Mutating a minibinder against a PadR family regulator

The target is a PadR family transcriptional regulator from Actinophytocola sp. Its sequence: MQEEKPLRITRAVVLVAQALLDKADERQWGYDVAQRAGVSSNALYQVLGRFYERGYLADGWEDVDPAEKRPPRRYYTITPDGLARLGAILAHARQDRRFAGLNLNPGLAQ

The site takes in a helical face that includes target Y45, Q46, R50 and E53, strand residues such as W61 and R74, and the loop from K69 to R73.

The binder is an 80-residue minibinder that meets this site with two helices. Starting sequence: NEELEIEEEILEEEKEILAELAMNVDMLAAIIERLIDSGGGDDADLQFLRALIYYYRDQFRRYRKEYRKRKKEFEKKKKQ

Backbone model:
């Protein structure tokens, strides 16, 4: 049942949601998301786990040519439901004084 | 009731462990990529490290699958 406890909206949740939405149409890597969000790796992966459990994110692994030395990297994508839900988190946070000190992106015109 | 609360706390701990495993798998991949970018490691070492990534990926997938099964069974108990 998706009617569990409401997602607690913390600073880390808001910052990660923003970072994910900045590249909403792309596969994203955990390391890059943490850097853009400005949160610790531990905080990032706990937030990503919560988003994944709620269906906001899917994950996968790169297909890497066996001849290449580089390892396959794990990636995340935003689901259609996640796009709406993460957008709502940011819209609310922009109007919430608790998050006024954050440098949140203004809403997109397009 | 008390048994359900204890079971719920165990599931929360397993979820936190799962997040830590995901972080460690991604960190290992980043370390290997930095080693490659710096010109370190011979081909045999890199093949071994790649095999480790596949091994830990499989372990993460197994743990996540078992966690989801246990979570589903727990939610059924709560409804009864």
């Amino acid at each position: 049942m998706q009617e569990e406890k409401p997602l607690r909206i913390t600073r880390a949740v808001v910052l990660v949601a923003q970072a994910l939405l900045d590249k909403a149409d792309e596969r994203q890597w955990g390391y890059d998301v943490a850097q853009r969000a400005g949160v610790s790796s531990n905080a990032l992966y706990q937030v990503l786990g919560r988003f994944y459990e709620r269906g906001y994110l899917a994950d996968g692994w790169e297909d890497v040519d066996p001849a290449e030395k580089r390892p396959p990297r794990r990636y995340y994508t935003i689901t259609p439901d996640g796009l709406a839900r993460l957008g709502a988190i940011l819209a609310h946070a922009r109007q919430d004084r608790r998050f006024a000190g954050l440098n949140l992106n203004p809403g997109l015109a397009q | 009731n008390e048994e359900l609360e204890i079971e719920e706390e165990i599931l929360e701990e397993e979820k936190e462990i799962l997040a830590e495993l995901a972080m460690n798998v991604d960190m290992l991949a980043a370390i290997i990529e930095r080693l490659i970018d710096s010109g370190g490691g011979d081909d045999a070492d890199l093949q071994f490290l790649r095999a480790l990534i596949y091994y830990y990926r499989d372990q993460f997938r197994r743990y996540r699958k078992e966690y989801r099964k246990r979570k589903k069974e727990f939610e059924k108990k709560k409804k009864q």

All structures and binding effects here are model predictions, not experimental findings. Each variant is built on the current lead and compared with it.

With G41Y included, the binder is predicted to track the starting design closely. The loop glycine has no lasting target contact and tyrosine only grazes target K69, so the ring adds little. The mutation is dropped.

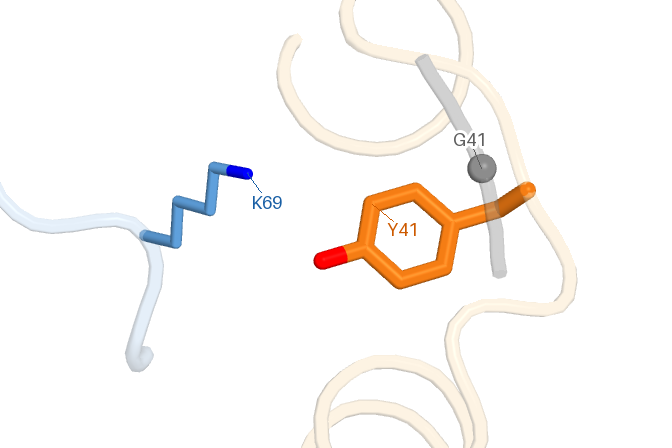
G41Y near target K69, with the old side chain in gray, the new one in orange and target residues in blue. In every panel, a dashed line is a polar contact in that particular model; the text goes by what most predictions agree on, which may be fewer bonds.

Honestly, the A22M mutant looks like a big step backward in the prediction. A22, on the first helix, rests against target Y45, and with methionine the model cannot place the binder reliably. There is probably no room for a long side chain. Alanine stays.

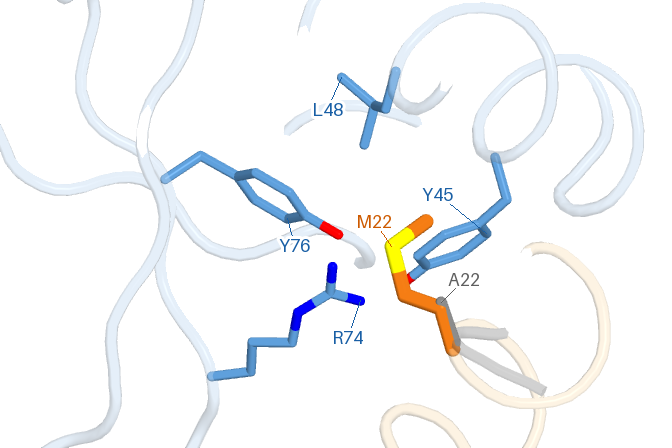
A22M laid onto the earlier design's pose, with target Y45, L48, R74 and Y76.

The next variant puts M23F on the binder, and predicted affinity decreases. M23, also on the first helix, lies across target S41, N42 and Y45. The mutant has no trustworthy docked position, perhaps because a rigid ring fits this surface less well than a flexible chain. It is discarded.

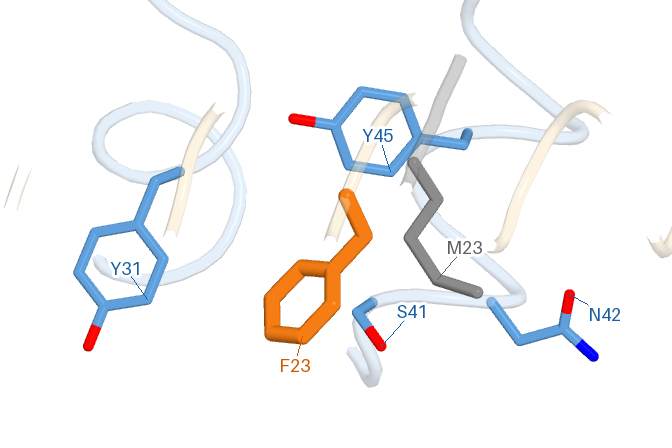
M23F with target Y31, S41, N42 and Y45.

According to the prediction, R50M makes the binder better at holding the target. On the second helix, the arginine hydrogen-bonds to the backbone of target P66 and E68 and leans on K69. Methionine settles against target R70 and P71 instead, while binder I36 and D43 lose contact with K69. Removing a positive charge beside this basic loop may outweigh those losses. This becomes the current lead.

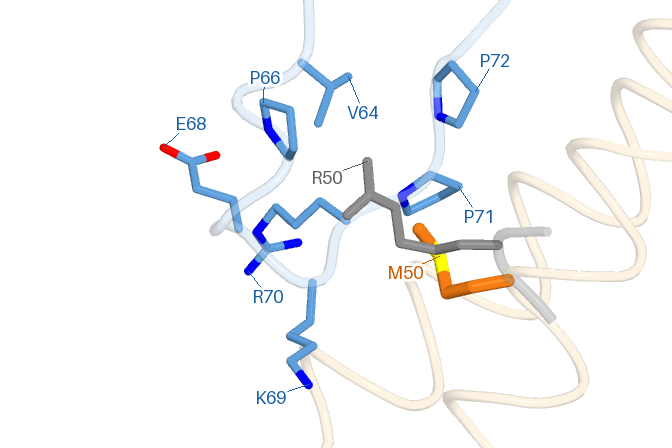
R50M with the target loop, including P66, E68, K69, R70 and P71.

As long as K15L and Y67W are included, the binder is expected to outbind the current lead. Binder K15 (first helix) gives up a salt bridge to target E53, and Y67 (second helix) a hydrogen bond to it. Leucine now lies against target R50 and E53, and tryptophan against E53. Binder E12 also gains a salt bridge to target R50, and binder E16 engages Q46. Covering the carbon stems of those charged residues may help, though neither mutation is isolated. Both carry forward.

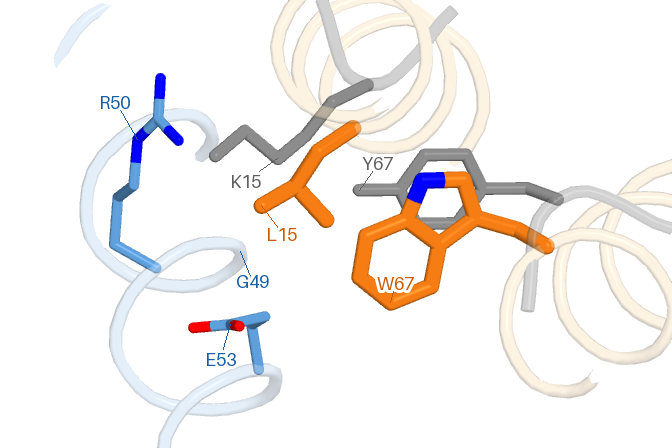
K15L and Y67W with target G49, R50 and E53.

The A29N mutant looks like a wash in the model. On the first helix, asparagine keeps alanine's contact with target P71, reaches R73 and hydrogen-bonds to the P72 backbone. Binder E33 loses its contact with P71, which may offset the gain. The current lead stands.

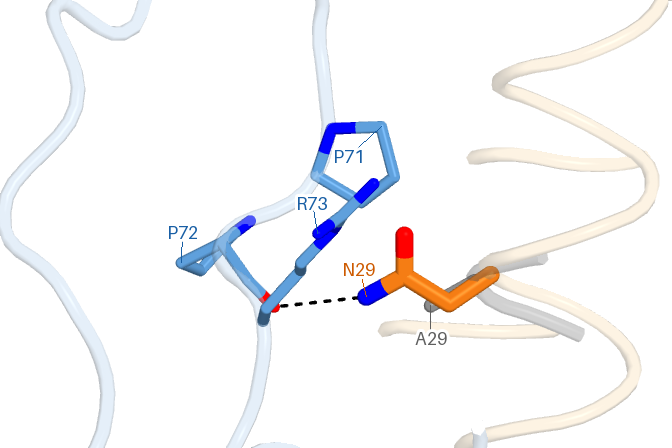
A29N with target P71, P72 and R73.

With D26N, E33K, I53V and R64K on the binder, predicted affinity falls sharply. No reliable complex emerges, so only the old contacts offer clues. Binder D26 hydrogen-bonds to target Y45 and pairs with R74, while binder R64 touches target Y52 and pairs with D59. Binder E33 and I53 sit by target P71. Stripping acidic groups from beside a basic patch is a plausible cause, but no single mutation can be blamed. None is kept.

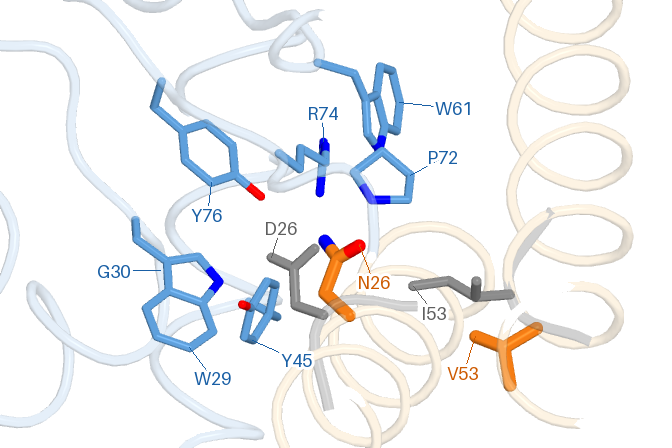
D26N and I53V laid onto the earlier design's pose, with target residues including Y45, W61, P72 and R74.

The prediction has I32S making the binder no better or worse at holding the target. Serine at this first-helix position still touches target P71, and binder D43 regains its salt bridge to target K69. Isoleucine's bulk seems dispensable, but it stays.

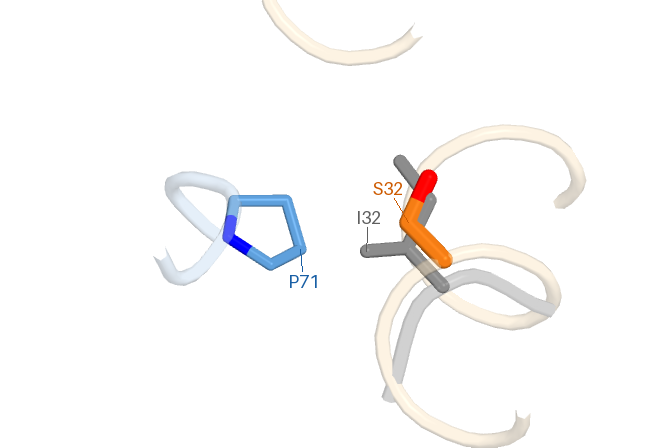
I32S with target P71.

With I53Y included, the binder is predicted to outbind the current lead. Isoleucine on the second helix only brushes target P71 and P72. Tyrosine rests against both and hydrogen-bonds to target W61 and the P72 backbone. Aromatic rings pair well with proline, and this one apparently fills a gap while bringing its hydroxyl within reach of partners. It joins the current lead.

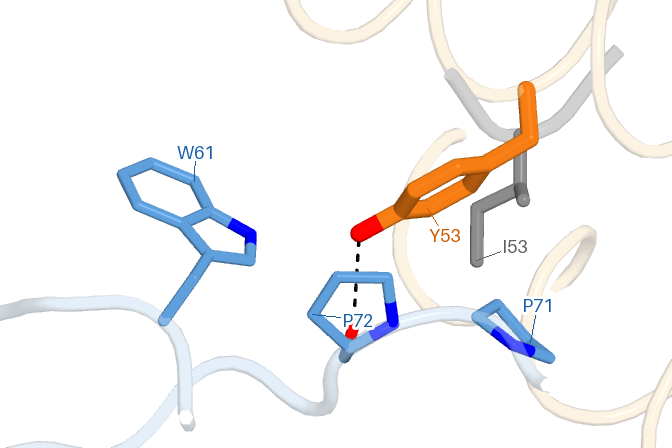
I53Y with target W61, P71 and P72.

Honestly, V25I looks like a wash for predicted binding. Neither side chain holds a steady target contact from this first-helix position. Binder A30 picks up target Y31 while binder D26 slips off R74. Valine is retained.

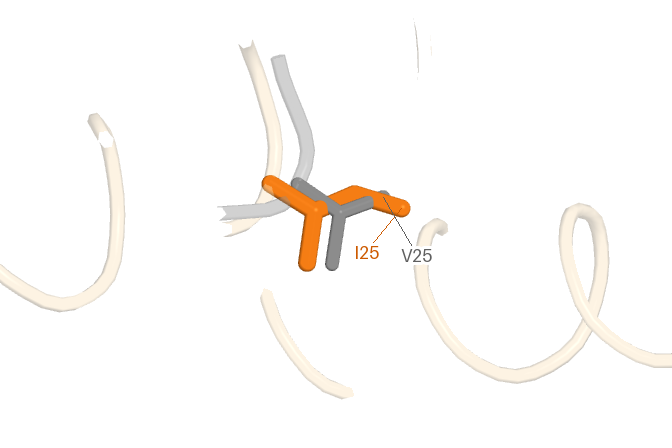
V25I, with no target residue close enough to be drawn.

The next variant carries L15H, M23L, E33V and M50Q, and its modelled affinity matches the current lead. Histidine touches target G49 and R50 rather than R50 and E53. Leucine covers the same patch as M23, and valine sits more firmly on target P71 than glutamate does. Glutamine trades methionine's contacts with target R70 and P71 for a hydrogen bond to the K69 backbone. Binder E16 and K71 lose their salt bridges. Gains and losses may be cancelling, and the set is dropped.

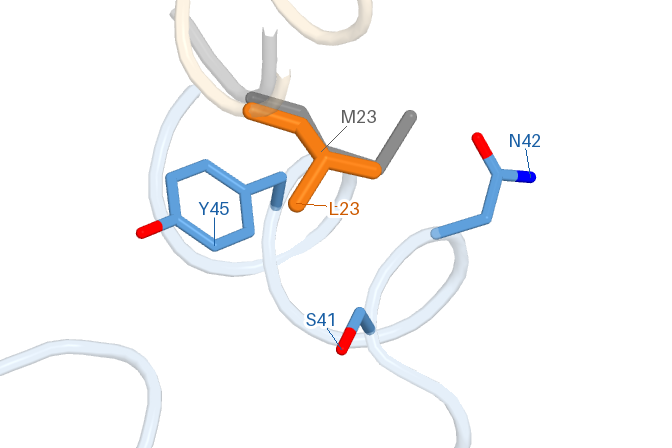
M23L with target S41, N42 and Y45.

According to the prediction, V25I with R57Q leaves the hold on the target about the same. Isoleucine just skims target W61 and R74, and glutamine on the second helix lies against W61 as arginine does. New contacts from binder A30 to target W29 and binder E33 to target R73 bring no clear benefit. Neither mutation is adopted.

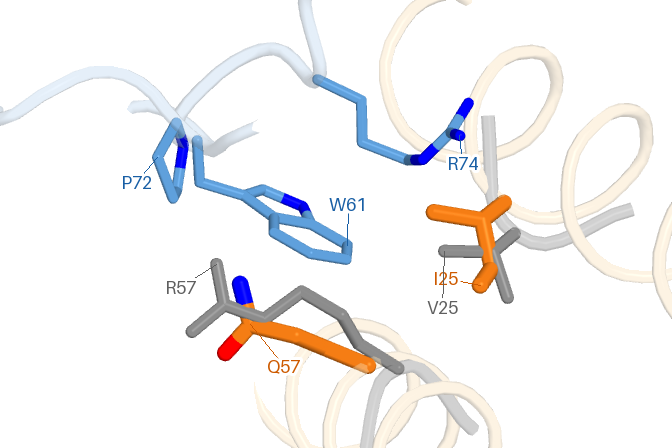
R57Q and V25I with target W61, P72 and R74.

With E20V, A29N, A30V and G41Y together, the binder is expected to outbind the current lead. Position 20 stays at the fringe of target N42 and Q46, and Y41 has no stable contact. N29 extends alanine's P71 contact to target W29, R73 and the P72 backbone. V30 nestles against target W29 and Y31, where alanine only grazes Y31. Binder E33 pairs with target R73 and binder R34 hydrogen-bonds to Y31, although binder A22 and D26 lose contact with target Y45 and R74, respectively.

Better coverage of the two target aromatics is a reasonable explanation. A29N and G41Y were each neutral on earlier designs, but that does not tell us which mutation matters here. All four carry forward.

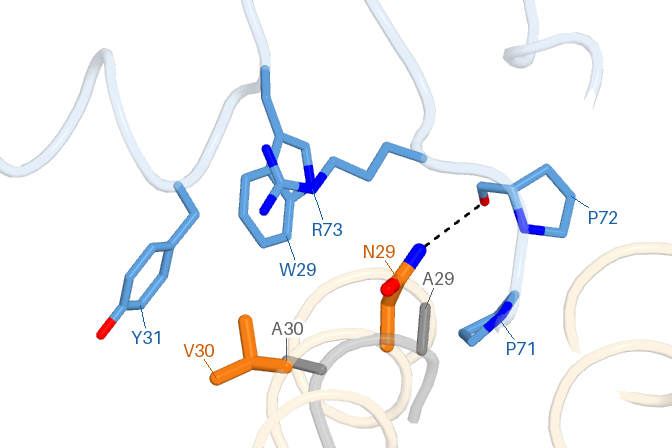
A29N and A30V with target W29, Y31, P71, P72 and R73.

The E16D, N29S, Y53I and R61K mutant looks like a step backward in the model. Aspartate keeps the salt bridge to target R50 but loses Q46. Serine retains only the hydrogen bond to the target P72 backbone, isoleucine gives up tyrosine's hydrogen bonds and close fit, and lysine still touches target W61. Binder V30 and E33 also let go of target W29 and R73. Undoing I53Y probably contributes, though the shorter side chains elsewhere may too. The variant is discarded.

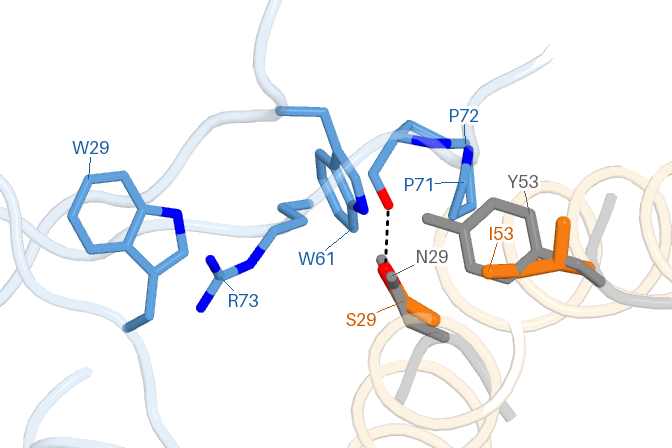
N29S and Y53I with target W29, W61, P71, P72 and R73.

With R57Q alone on the binder, predicted affinity matches the current lead. Glutamine again preserves the contact with target W61, suggesting the charge is unnecessary, and binder R64 adds a hydrogen bond to target Y52. Arginine stays.

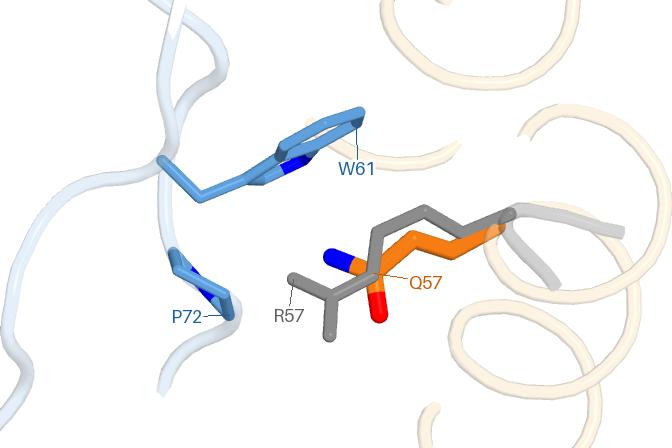
R57Q with target W61 and P72.

According to the prediction, R61I with R62K neither helps nor hurts. Both are on the second helix: isoleucine takes over arginine's contact with target W61, and position 62 has no steady target contact either way. The pair is not kept.

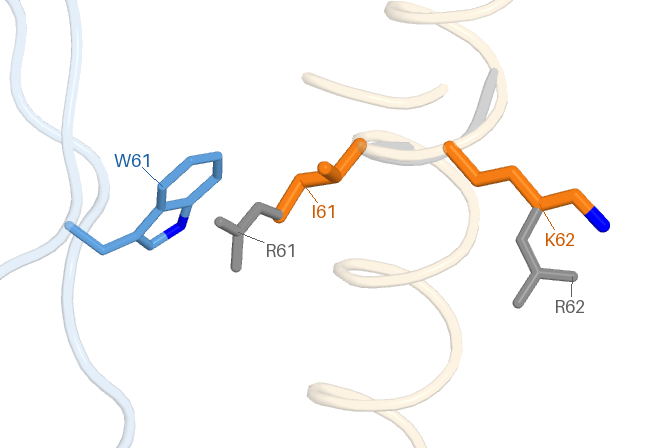
R61I and R62K with target W61.

The best design overall carries K15L, E20V, A29N, A30V, G41Y, R50M, I53Y and Y67W. It has a confidently modelled interface and is predicted to bind far better than the start. Final sequence: NEELEIEEEILEEELEILAVLAMNVDMLNVIIERLIDSGGYDDADLQFLMALYYYYRDQFRRYRKEWRKRKKEFEKKKKQ

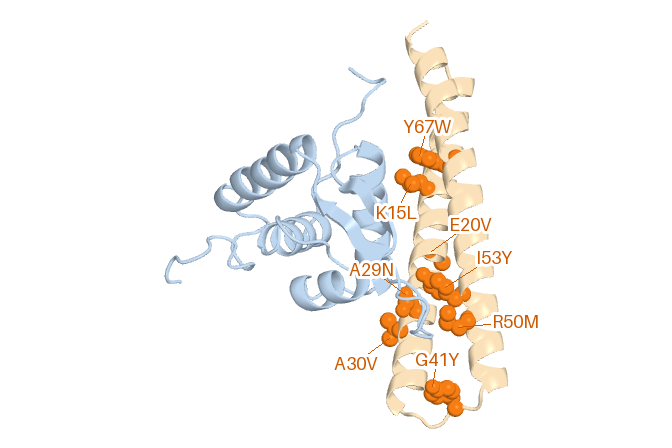
The final complex, with the target in pale blue, the binder in pale orange and side chains that differ from the start as orange spheres.

So what does this target want? The clearest preferences in the predictions are around its proline loop: tyrosine at binder 53, bridging to target W61, and methionine rather than arginine at binder 50. As parts of combinations, they also favor L15 and W67 over target R50 and E53, and N29 and V30 against target W29 and its neighbors. Binder E12, E16 and E33 complement target arginines, while D26 hydrogen-bonds to target Y45 and R64 pairs with target D59.

Near target Y45, the predictions favor a small residue at binder 22 and a non-aromatic hydrophobe at 23, so avoid methionine at the former and phenylalanine at the latter. Also avoid combining D26N, E33K, I53V and R64K. Binder positions 25, 32, 41, 57, 61 and 62 appear tolerant of the substitutions tried.